User: What surface does this nanobody cover on its target, a cupin from Bacillota?

Target: MSIEPEVTIARKKDGLRLTSSNDVFVVEPLFQTHGSMEFYRGYIQPLGQYFSEAHQHGVIEYVTVMAGRLTVEVDGNTYHLDEHDSIRFRADRSHKYVNPSETLTILHFVISYNNR

Starting nanobody: QVQLVESGGGSVQAGGSLRLSCAASGYTFSIKAFGWFRQAPGKEREGVAALNIGDGNAYYADSVKGRFTVSLDNAKNTVYLQMNSLKPEDTALYYCAALTRSYKFPFYPRQFDYWGQGTQVTVSA

Predicted structure:
Amino acid sequence: MSIEPEVTIARKKDGLRLTSSNDVFVVEPLFQTHGSMEFYRGYIQPLGQYFSEAHQHGVIEYVTVMAGRLTVEVDGNTYHLDEHDSIRFRADRSHKYVNPSETLTILHFVISYNNR
Amino acid sequence: QVQLVESGGGSVQAGGSLRLSCAASGYTFSIKAFGWFRQAPGKEREGVAALNIGDGNAYYADSVKGRFTVSLDNAKNTVYLQMNSLKPEDTALYYCAALTRSYKFPFYPRQFDYWGQGTQVTVSA
């Protein structure tokens, strides 16, 4: 078991970047708590789309639009988010992110895994 | 339950190519994602590339994007890492890893349940 310091800082300049094969989606890990929660910054290119298959049972996804706009498709429904809006959904079903605009969309993602 | 065996490592000159293979055996139908990791002397193990099997999404660390490609041959239960335009800083012990639970971004070592023994890649200037 790892012991976390009381305070940690994720510096932008030191951060890791993960880029999808089609370059549409870029992810910067911010924090991880040993499989219970993960916190990311994400970028979706203008007019970009990203499909994600269902995650394990009980996974909850929280997404906040930090810049731009986002459309989320999940459970056969479509939800449109403006800057600073947030959405919470069960991510144990497939879902899709869409940047509907011609400007970059910047997001924060928090992924909550229903315990291990 | 799942065993992973890497091969294809070796020594090459800068600008060269290598193809790593990772053969999976055992309870392979339970695998949700494969990852390639590397560890250079004195450094932490880092994610290089990952592939989600269900949706086919692949991710690459910035340091290798455009040079490395991960792929899967389902018939052979073998995942590959094609490494092109190799640089001295790519020198490391490369590991194949597999996980049986679905994560949004399977790129952290702690997410992976099964690991291979590693295969050495050495790139000389």
């Amino acid at each position: 078991m790892s012991i976390e310091p009381e305070v940690t800082i994720a510096r932008k300049k030191d951060g890791l970047r993960l880029t999808s094969s089609n370059d549409v989606f870029v992810v910067e890990p911010l924090f991880q708590t040993h499989g219970s929660m993960e916190f990311y910054r994400g970028y979706i290119q203008p007019l970009g789309q990203y499909f994600s298959e269902a995650h394990q049972h009980g996974v909850i996804e929280y997404v906040t639009v930090m810049a731009g706009r986002l459309t989320v498709e999940v459970d056969g429904n479509t939800y449109h988010l403006d800057e600073h809006d947030s959405i919470r959904f069960r991510a144990d079903r497939s879902h899709k992110y869409v940047n509907p605009s011609e400007t970059l969309t910047i997001l924060h993602f928090v992924i909550s895994y229903n315990n291990r | 339950q799942v065993q992973l065996v890497e091969s294809g490592g070796g020594s090459v000159q800068a600008g060269g190519s290598l193809r790593l293979s990772c053969a999976a055996s055992g309870y392979t139908f339970s695998i949700k994602a494969f990852g390639w990791f590397r560890q250079a002397p004195g450094k932490e193990r880092e994610g290089v590339a990952a592939l989600n099997i269900g949706d086919g999404n692949a991710y690459y660390a910035d340091s290798v994007k455009g040079r490395f490609t991960v792929s899967l041959d389902n018939a052979k239960n073998t995942v590959y890492l094609q490494m092109n335009s190799l640089k001295p800083e790519d020198t490391a012990l490369y590991y194949c890893a597999a996980l049986t639970r679905s994560y949004k971004f399977p790129f952290y070592p702690r997410q992976f349940d099964y690991w291979g023994q590693g295969t050495q890649v050495t790139v000389s200037a």

Expert: It covers a set of strands and adjoining loops. CDR2 and nearby framework lie along target residues 17–25 and 50–53, while CDR3 reaches a pocket lined by the target's His55, Glu61, His95 and Tyr97. Numbering is sequential along each chain. All structures and binding effects here are predicted, not measured.

User: The binder's Lys104 salt-bridges target Glu61 and hydrogen-bonds Ser52, His95 and Tyr97; its Phe107 touches target Leu16 and Leu18. Is complex formation favoured by Lys104→Met with Phe107→Leu?

Expert: Predicted formation is essentially unaffected, so the baseline, the best design so far, stays. Met104 loses those polar bonds but adds target Phe109, and Leu107 keeps only Leu18. Nonpolar contact may offset the lost charge pairing.

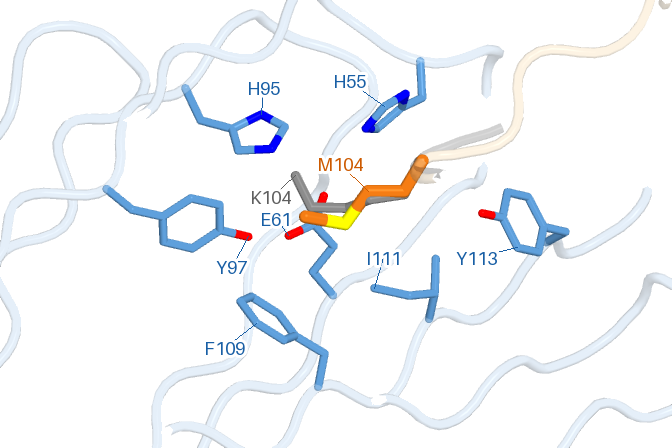
Lys104→Met near target Glu61, Tyr97 and Phe109, with the old side chain gray, the new orange and target residues blue. These views use one predicted model apiece and draw its polar contacts as dashes; only those that persist from model to model count as bonds in the text.

User: Phe105 rests against the target's Phe25, Val27 and Tyr40. Does the Phe105→Leu mutant bind more tightly?

Expert: No, about as tightly in the prediction, and it is set aside. Leucine trades Phe25 for Leu18, suggesting that another sizeable hydrophobic group can serve here.

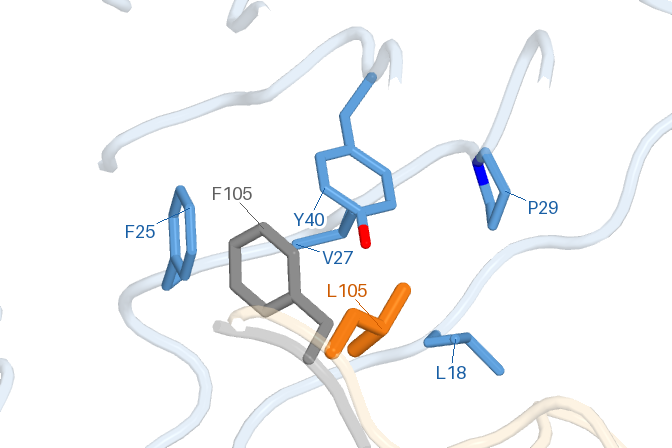
Phe105→Leu among target Leu18, Phe25, Val27 and Tyr40.

User: Tyr103 touches target Tyr113, and Phe107 the two leucines. Would Tyr103→Met with Phe107→Tyr be preferred?

Expert: No; neither design is predicted to bind better, so the baseline stands. Met103 still meets Tyr113, and Tyr107 adds target Pro29, while small contacts elsewhere disappear.

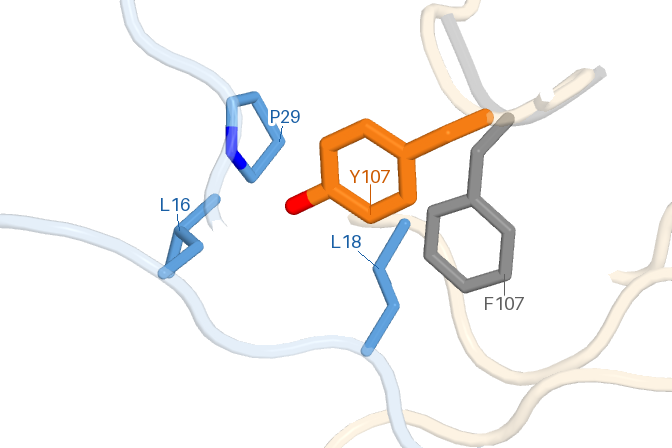
Phe107→Tyr beside target Leu16, Leu18 and Pro29.

User: Asp55 touches target Phe51 and hydrogen-bonds Glu53, whose like charge lies close. Is binding favoured by Asp55→His?

Expert: The computed effect is neutral, and aspartate stays. Histidine removes the charge repulsion and still bonds to Glu53, but no longer to its backbone, so the effects may cancel.

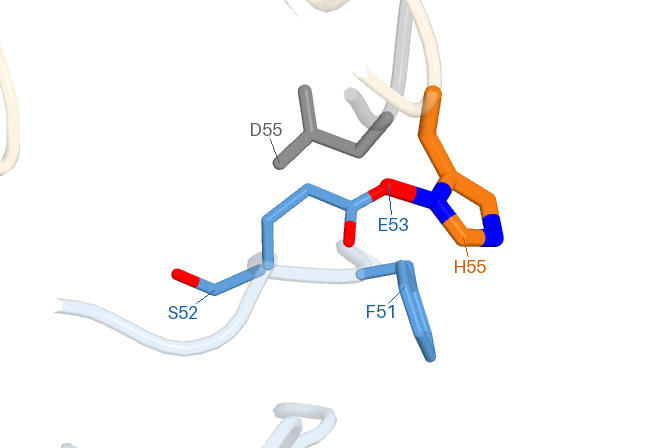
Asp55→His beside target Phe51 and Glu53.

User: Tyr59 lies against target Leu18, Ser20 and Phe25 and hydrogen-bonds Tyr50; Arg110 only grazes target His34. Does Tyr59→Phe with Arg110→Tyr bind more tightly?

Expert: Yes, more tightly by prediction, and this becomes the baseline. Phe59 loses the hydrogen bond but adds target Thr19 and Val27. Tyr110 meets target Gln32, His34 and Gly35 and hydrogen-bonds Glu38. Either broader contact could be responsible.

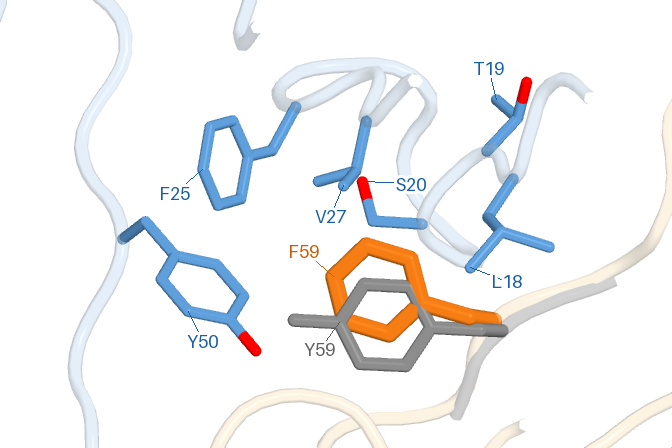
Tyr59→Phe among target Leu18, Phe25, Val27 and Tyr50.

User: Tyr108 sits against target Pro29 and Gln32. Would Tyr108→Leu be preferred?

Expert: Yes, it is predicted to bind better and is carried forward. Leucine touches the same residues, so the contacts don't explain the gain.

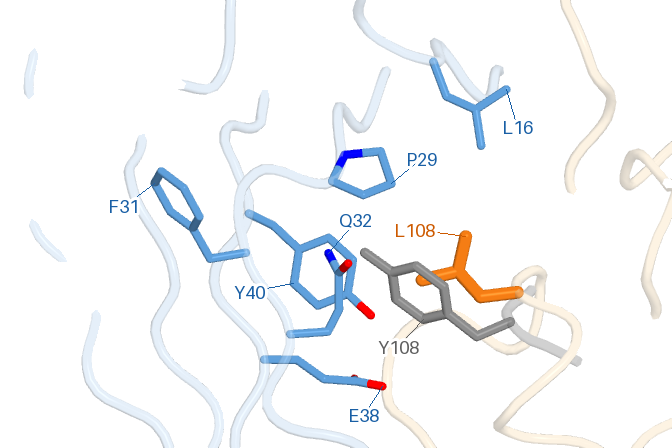
Tyr108→Leu near target Pro29, Gln32 and Tyr40.

User: Gly54 hardly reaches target Glu53, and Lys104 pairs with Glu61. Is the complex favoured by Gly54→Lys with Lys104→Met?

Expert: It is predicted to be neither favoured nor disfavoured, leaving the baseline unchanged. Lys54 gains a salt bridge to Glu53, while Met104 again exchanges polar bonds for contact with Phe109. Methionine seems tolerated, though it is not tested alone.

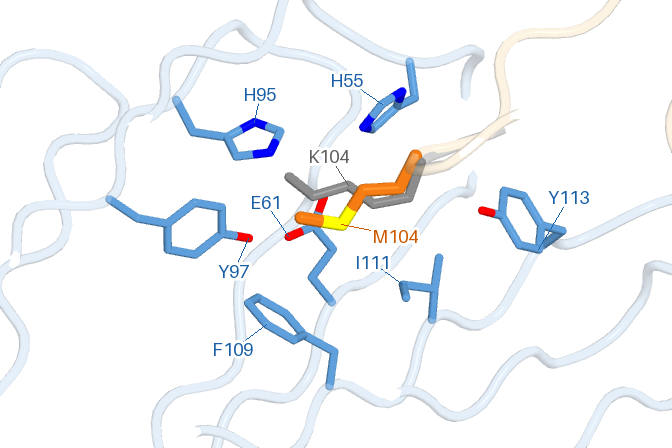
Lys104→Met among target His55, Glu61, Tyr97 and Phe109.

User: Gly54 still just brushes Glu53, and Phe107 now touches only target Leu18. Does Gly54→Arg with Phe107→Tyr bind more tightly?

Expert: No, less tightly in the model, so it is dropped. Arg54 meets Glu53 without a salt bridge. Tyr107 adds target Leu16, Pro29 and Tyr40, but binder Lys104 loses its bond to Ser52 and binder Tyr103 leaves target Glu38. The hydroxyl may displace CDR3, though either mutation could be responsible.

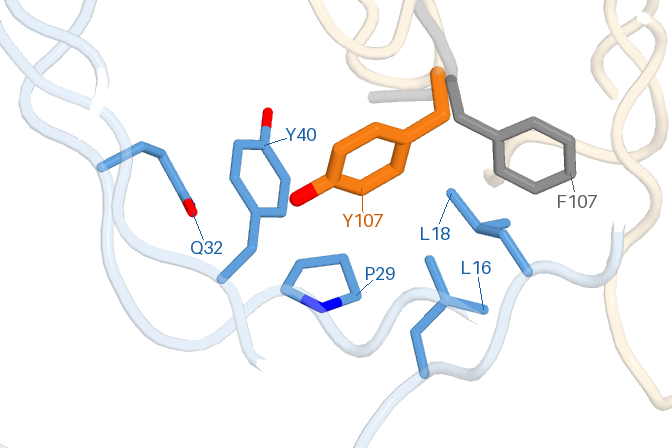
Phe107→Tyr among target Leu16, Leu18, Pro29 and Tyr40.

User: Leu99 has no lasting target contact. Would Leu99→Asn with Gly54→Arg, again beside Glu53, be preferred?

Expert: Yes, predicted binding improves, and both mutations join the baseline. Arg54 now salt-bridges Glu53, and binder Gln111 gains a hydrogen bond to target Tyr40. Asn99 makes no lasting contact either, and this mutant cannot apportion the credit.

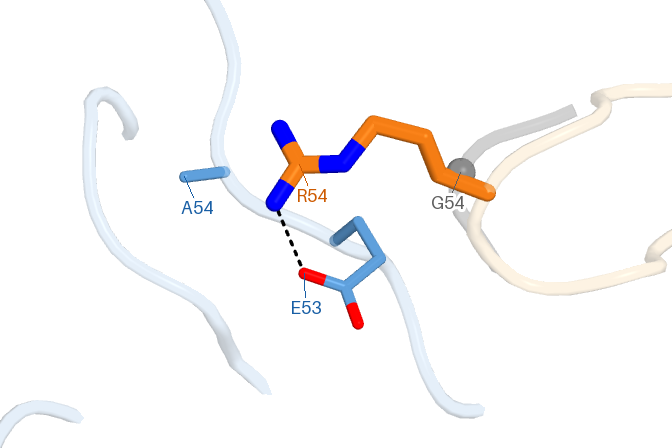
Gly54→Arg beside target Glu53 and Ala54.

User: Phe59 covers the target patch around Leu18, Phe25, Val27 and Tyr50. Is binding favoured by the reversal Phe59→Tyr?

Expert: It is disfavoured in the prediction, so phenylalanine stays. Tyrosine regains the Tyr50 hydrogen bond but loses Thr19, Phe25 and Val27. Accommodating the hydroxyl probably draws the ring off this largely hydrophobic patch.

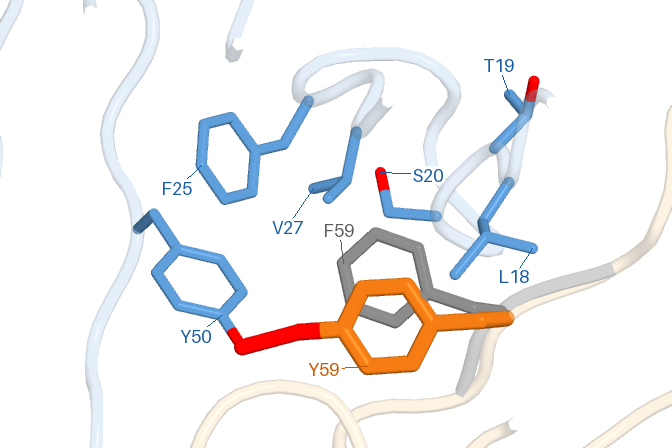
Phe59→Tyr among target Leu18, Phe25, Val27 and Tyr50.

User: Asn57 hydrogen-bonds target Tyr50 and the Phe51 backbone. Does Asn57→Phe bind more tightly?

Expert: No, modelled binding is weaker, and asparagine remains. The ring touches target Ser20 and Tyr50 but cannot replace the amide's bonds, and binder Asp55 loses Phe51 and its bond to the Glu53 backbone. This strand seems to need a polar partner.

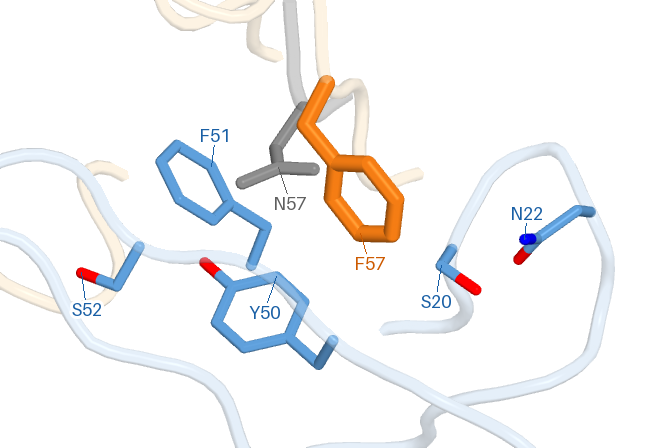
Asn57→Phe near target Ser20, Tyr50 and Phe51.

User: Arg54 salt-bridges target Glu53. Would Arg54→Gly be preferred?

Expert: No; the two are predicted to bind about equally, and arginine is retained. Glycine gives up the bridge at little cost, perhaps because water already satisfies these charges. That points to Asn99 for the earlier gain, possibly through the shape of CDR3.

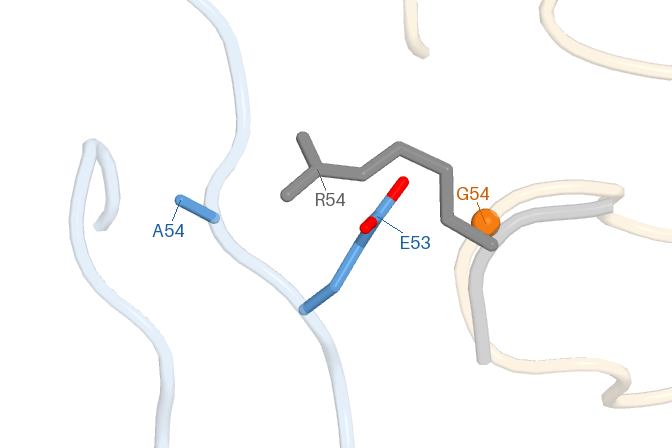
Arg54→Gly beside target Glu53 and Ala54.

User: Ser102 hydrogen-bonds target His55 and, through its backbone, Gln56; Phe105 touches target Phe25, Val27, Tyr40 and Tyr50. Is the complex favoured by Ser102→Arg with Phe105→Ser?

Expert: It is predicted to be strongly disfavoured, and the baseline holds. Arg102 loses the His55 hydrogen bond, and Ser105 scarcely reaches Val27 and Tyr40. Vacating that hydrophobic patch is a likely cost, although the mutations are not separated.

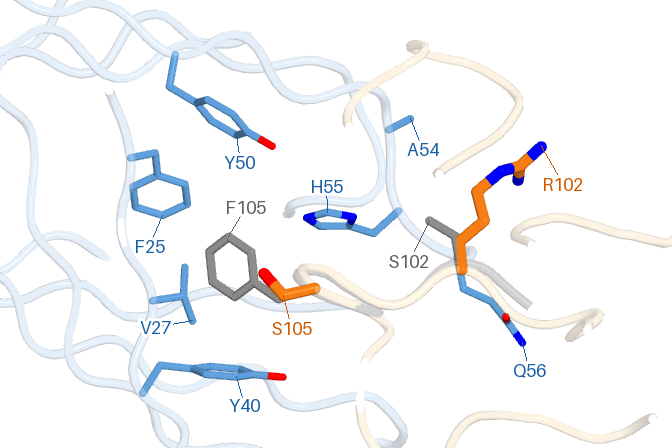
Ser102→Arg and Phe105→Ser, with target Phe25, Val27, Tyr40, His55 and Gln56.

User: Lys104 bonds to target Glu61, His95, Tyr97 and Tyr113; Tyr110 lies on Gln32 and Gly35 and bonds to Glu38. Does Lys104→Tyr with Tyr110→Thr bind more tightly?

Expert: No, far less tightly by prediction, so neither is kept. Tyr104 hydrogen-bonds Glu61 but loses the salt bridge and the other bonds, and binder Ser102 and Tyr103 lose contacts too. Thr110 has no lasting contact. A rigid ring may fit the pocket poorly, and threonine may be too short.

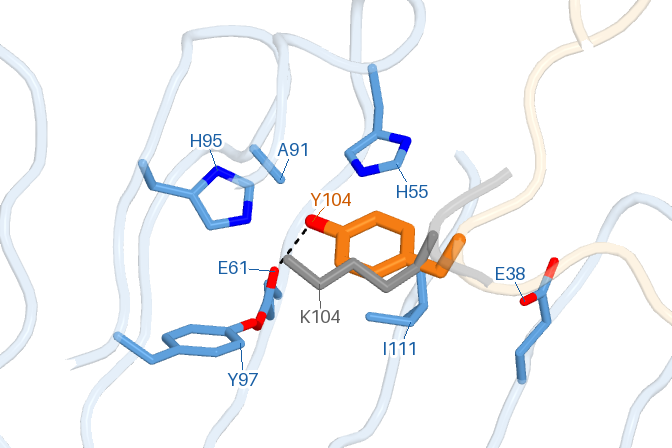
Lys104→Tyr among target His55, Glu61, His95 and Tyr97.

User: Arg101 only skims target Gln56 and Asn115. Would Arg101→Trp be preferred?

Expert: No; predicted binding is about the same, and arginine stays. Tryptophan rests on target Gln56 and Arg116, and binder Tyr103 and Asp113 also engage Arg116. That residue ends the target chain and may be too mobile to contribute much.

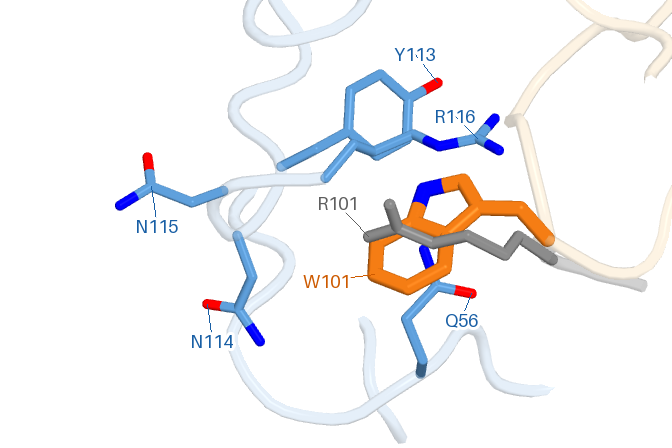
Arg101→Trp near target Gln56, Asn115 and Arg116.

User: Phe59 covers its hydrophobic patch, and Phe107 touches target Leu18. Is binding favoured by Phe59→Tyr with Phe107→Tyr?

Expert: The prediction strongly disfavours it, so both phenylalanines stay. Tyr59 again trades Thr19, Phe25 and Val27 for the Tyr50 bond, Tyr107 gains nothing, and binder Gln111 loses its bond to Tyr40. The drop exceeds that for Phe59→Tyr alone, suggesting that Tyr107 adds a cost in this background.

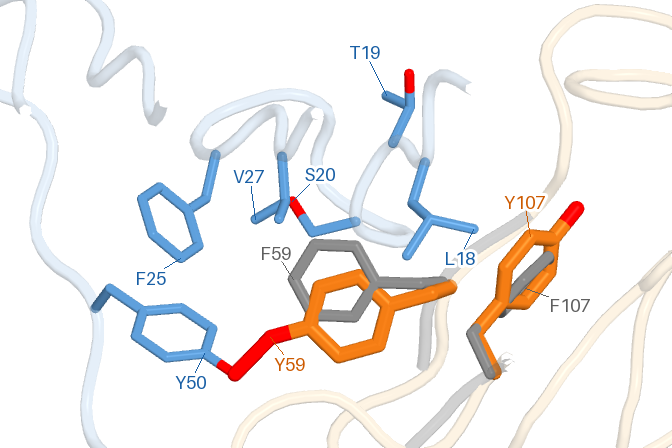
Phe59→Tyr and Phe107→Tyr, with target Leu18, Phe25, Val27 and Tyr50.

User: Which design is best overall?

Expert: The one carrying Gly54→Arg, Tyr59→Phe, Leu99→Asn, Tyr108→Leu and Arg110→Tyr, which is predicted to bind far better than the start.

Final nanobody: QVQLVESGGGSVQAGGSLRLSCAASGYTFSIKAFGWFRQAPGKEREGVAALNIRDGNAFYADSVKGRFTVSLDNAKNTVYLQMNSLKPEDTALYYCAANTRSYKFPFLPYQFDYWGQGTQVTVSA

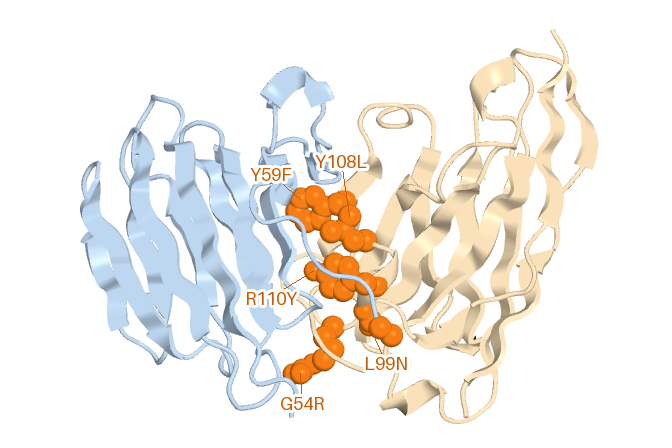
The final complex, with the target pale blue, the binder pale orange and side chains that differ from the start as orange spheres.

User: What does this target want from a binder?

Expert: The predictions favour hydrophobic side chains over the target's Leu18, Phe25, Val27 and Tyr40: phenylalanine at binder position 59, phenylalanine or leucine at 105, and preferably phenylalanine at 107. Leucine is favoured over tyrosine at 108, and Asn99 appears to help indirectly.

Around that core they favour binder Asn57 bonding to target Tyr50 and Phe51, and a long, flexible side chain at 104, lysine or possibly methionine, in the Glu61 pocket. Binder Tyr110 and Gln111 bond to target Glu38, while framework Tyr60, Asp62 and Lys65, all untested, hold target residues 17–23.

They argue against tyrosine at 59 and phenylalanine at 57 and, from paired mutations only, against tyrosine at 104 or 107, arginine at 102, serine at 105 and threonine at 110. Extra contacts from binder positions 54 and 101 bring little predicted benefit.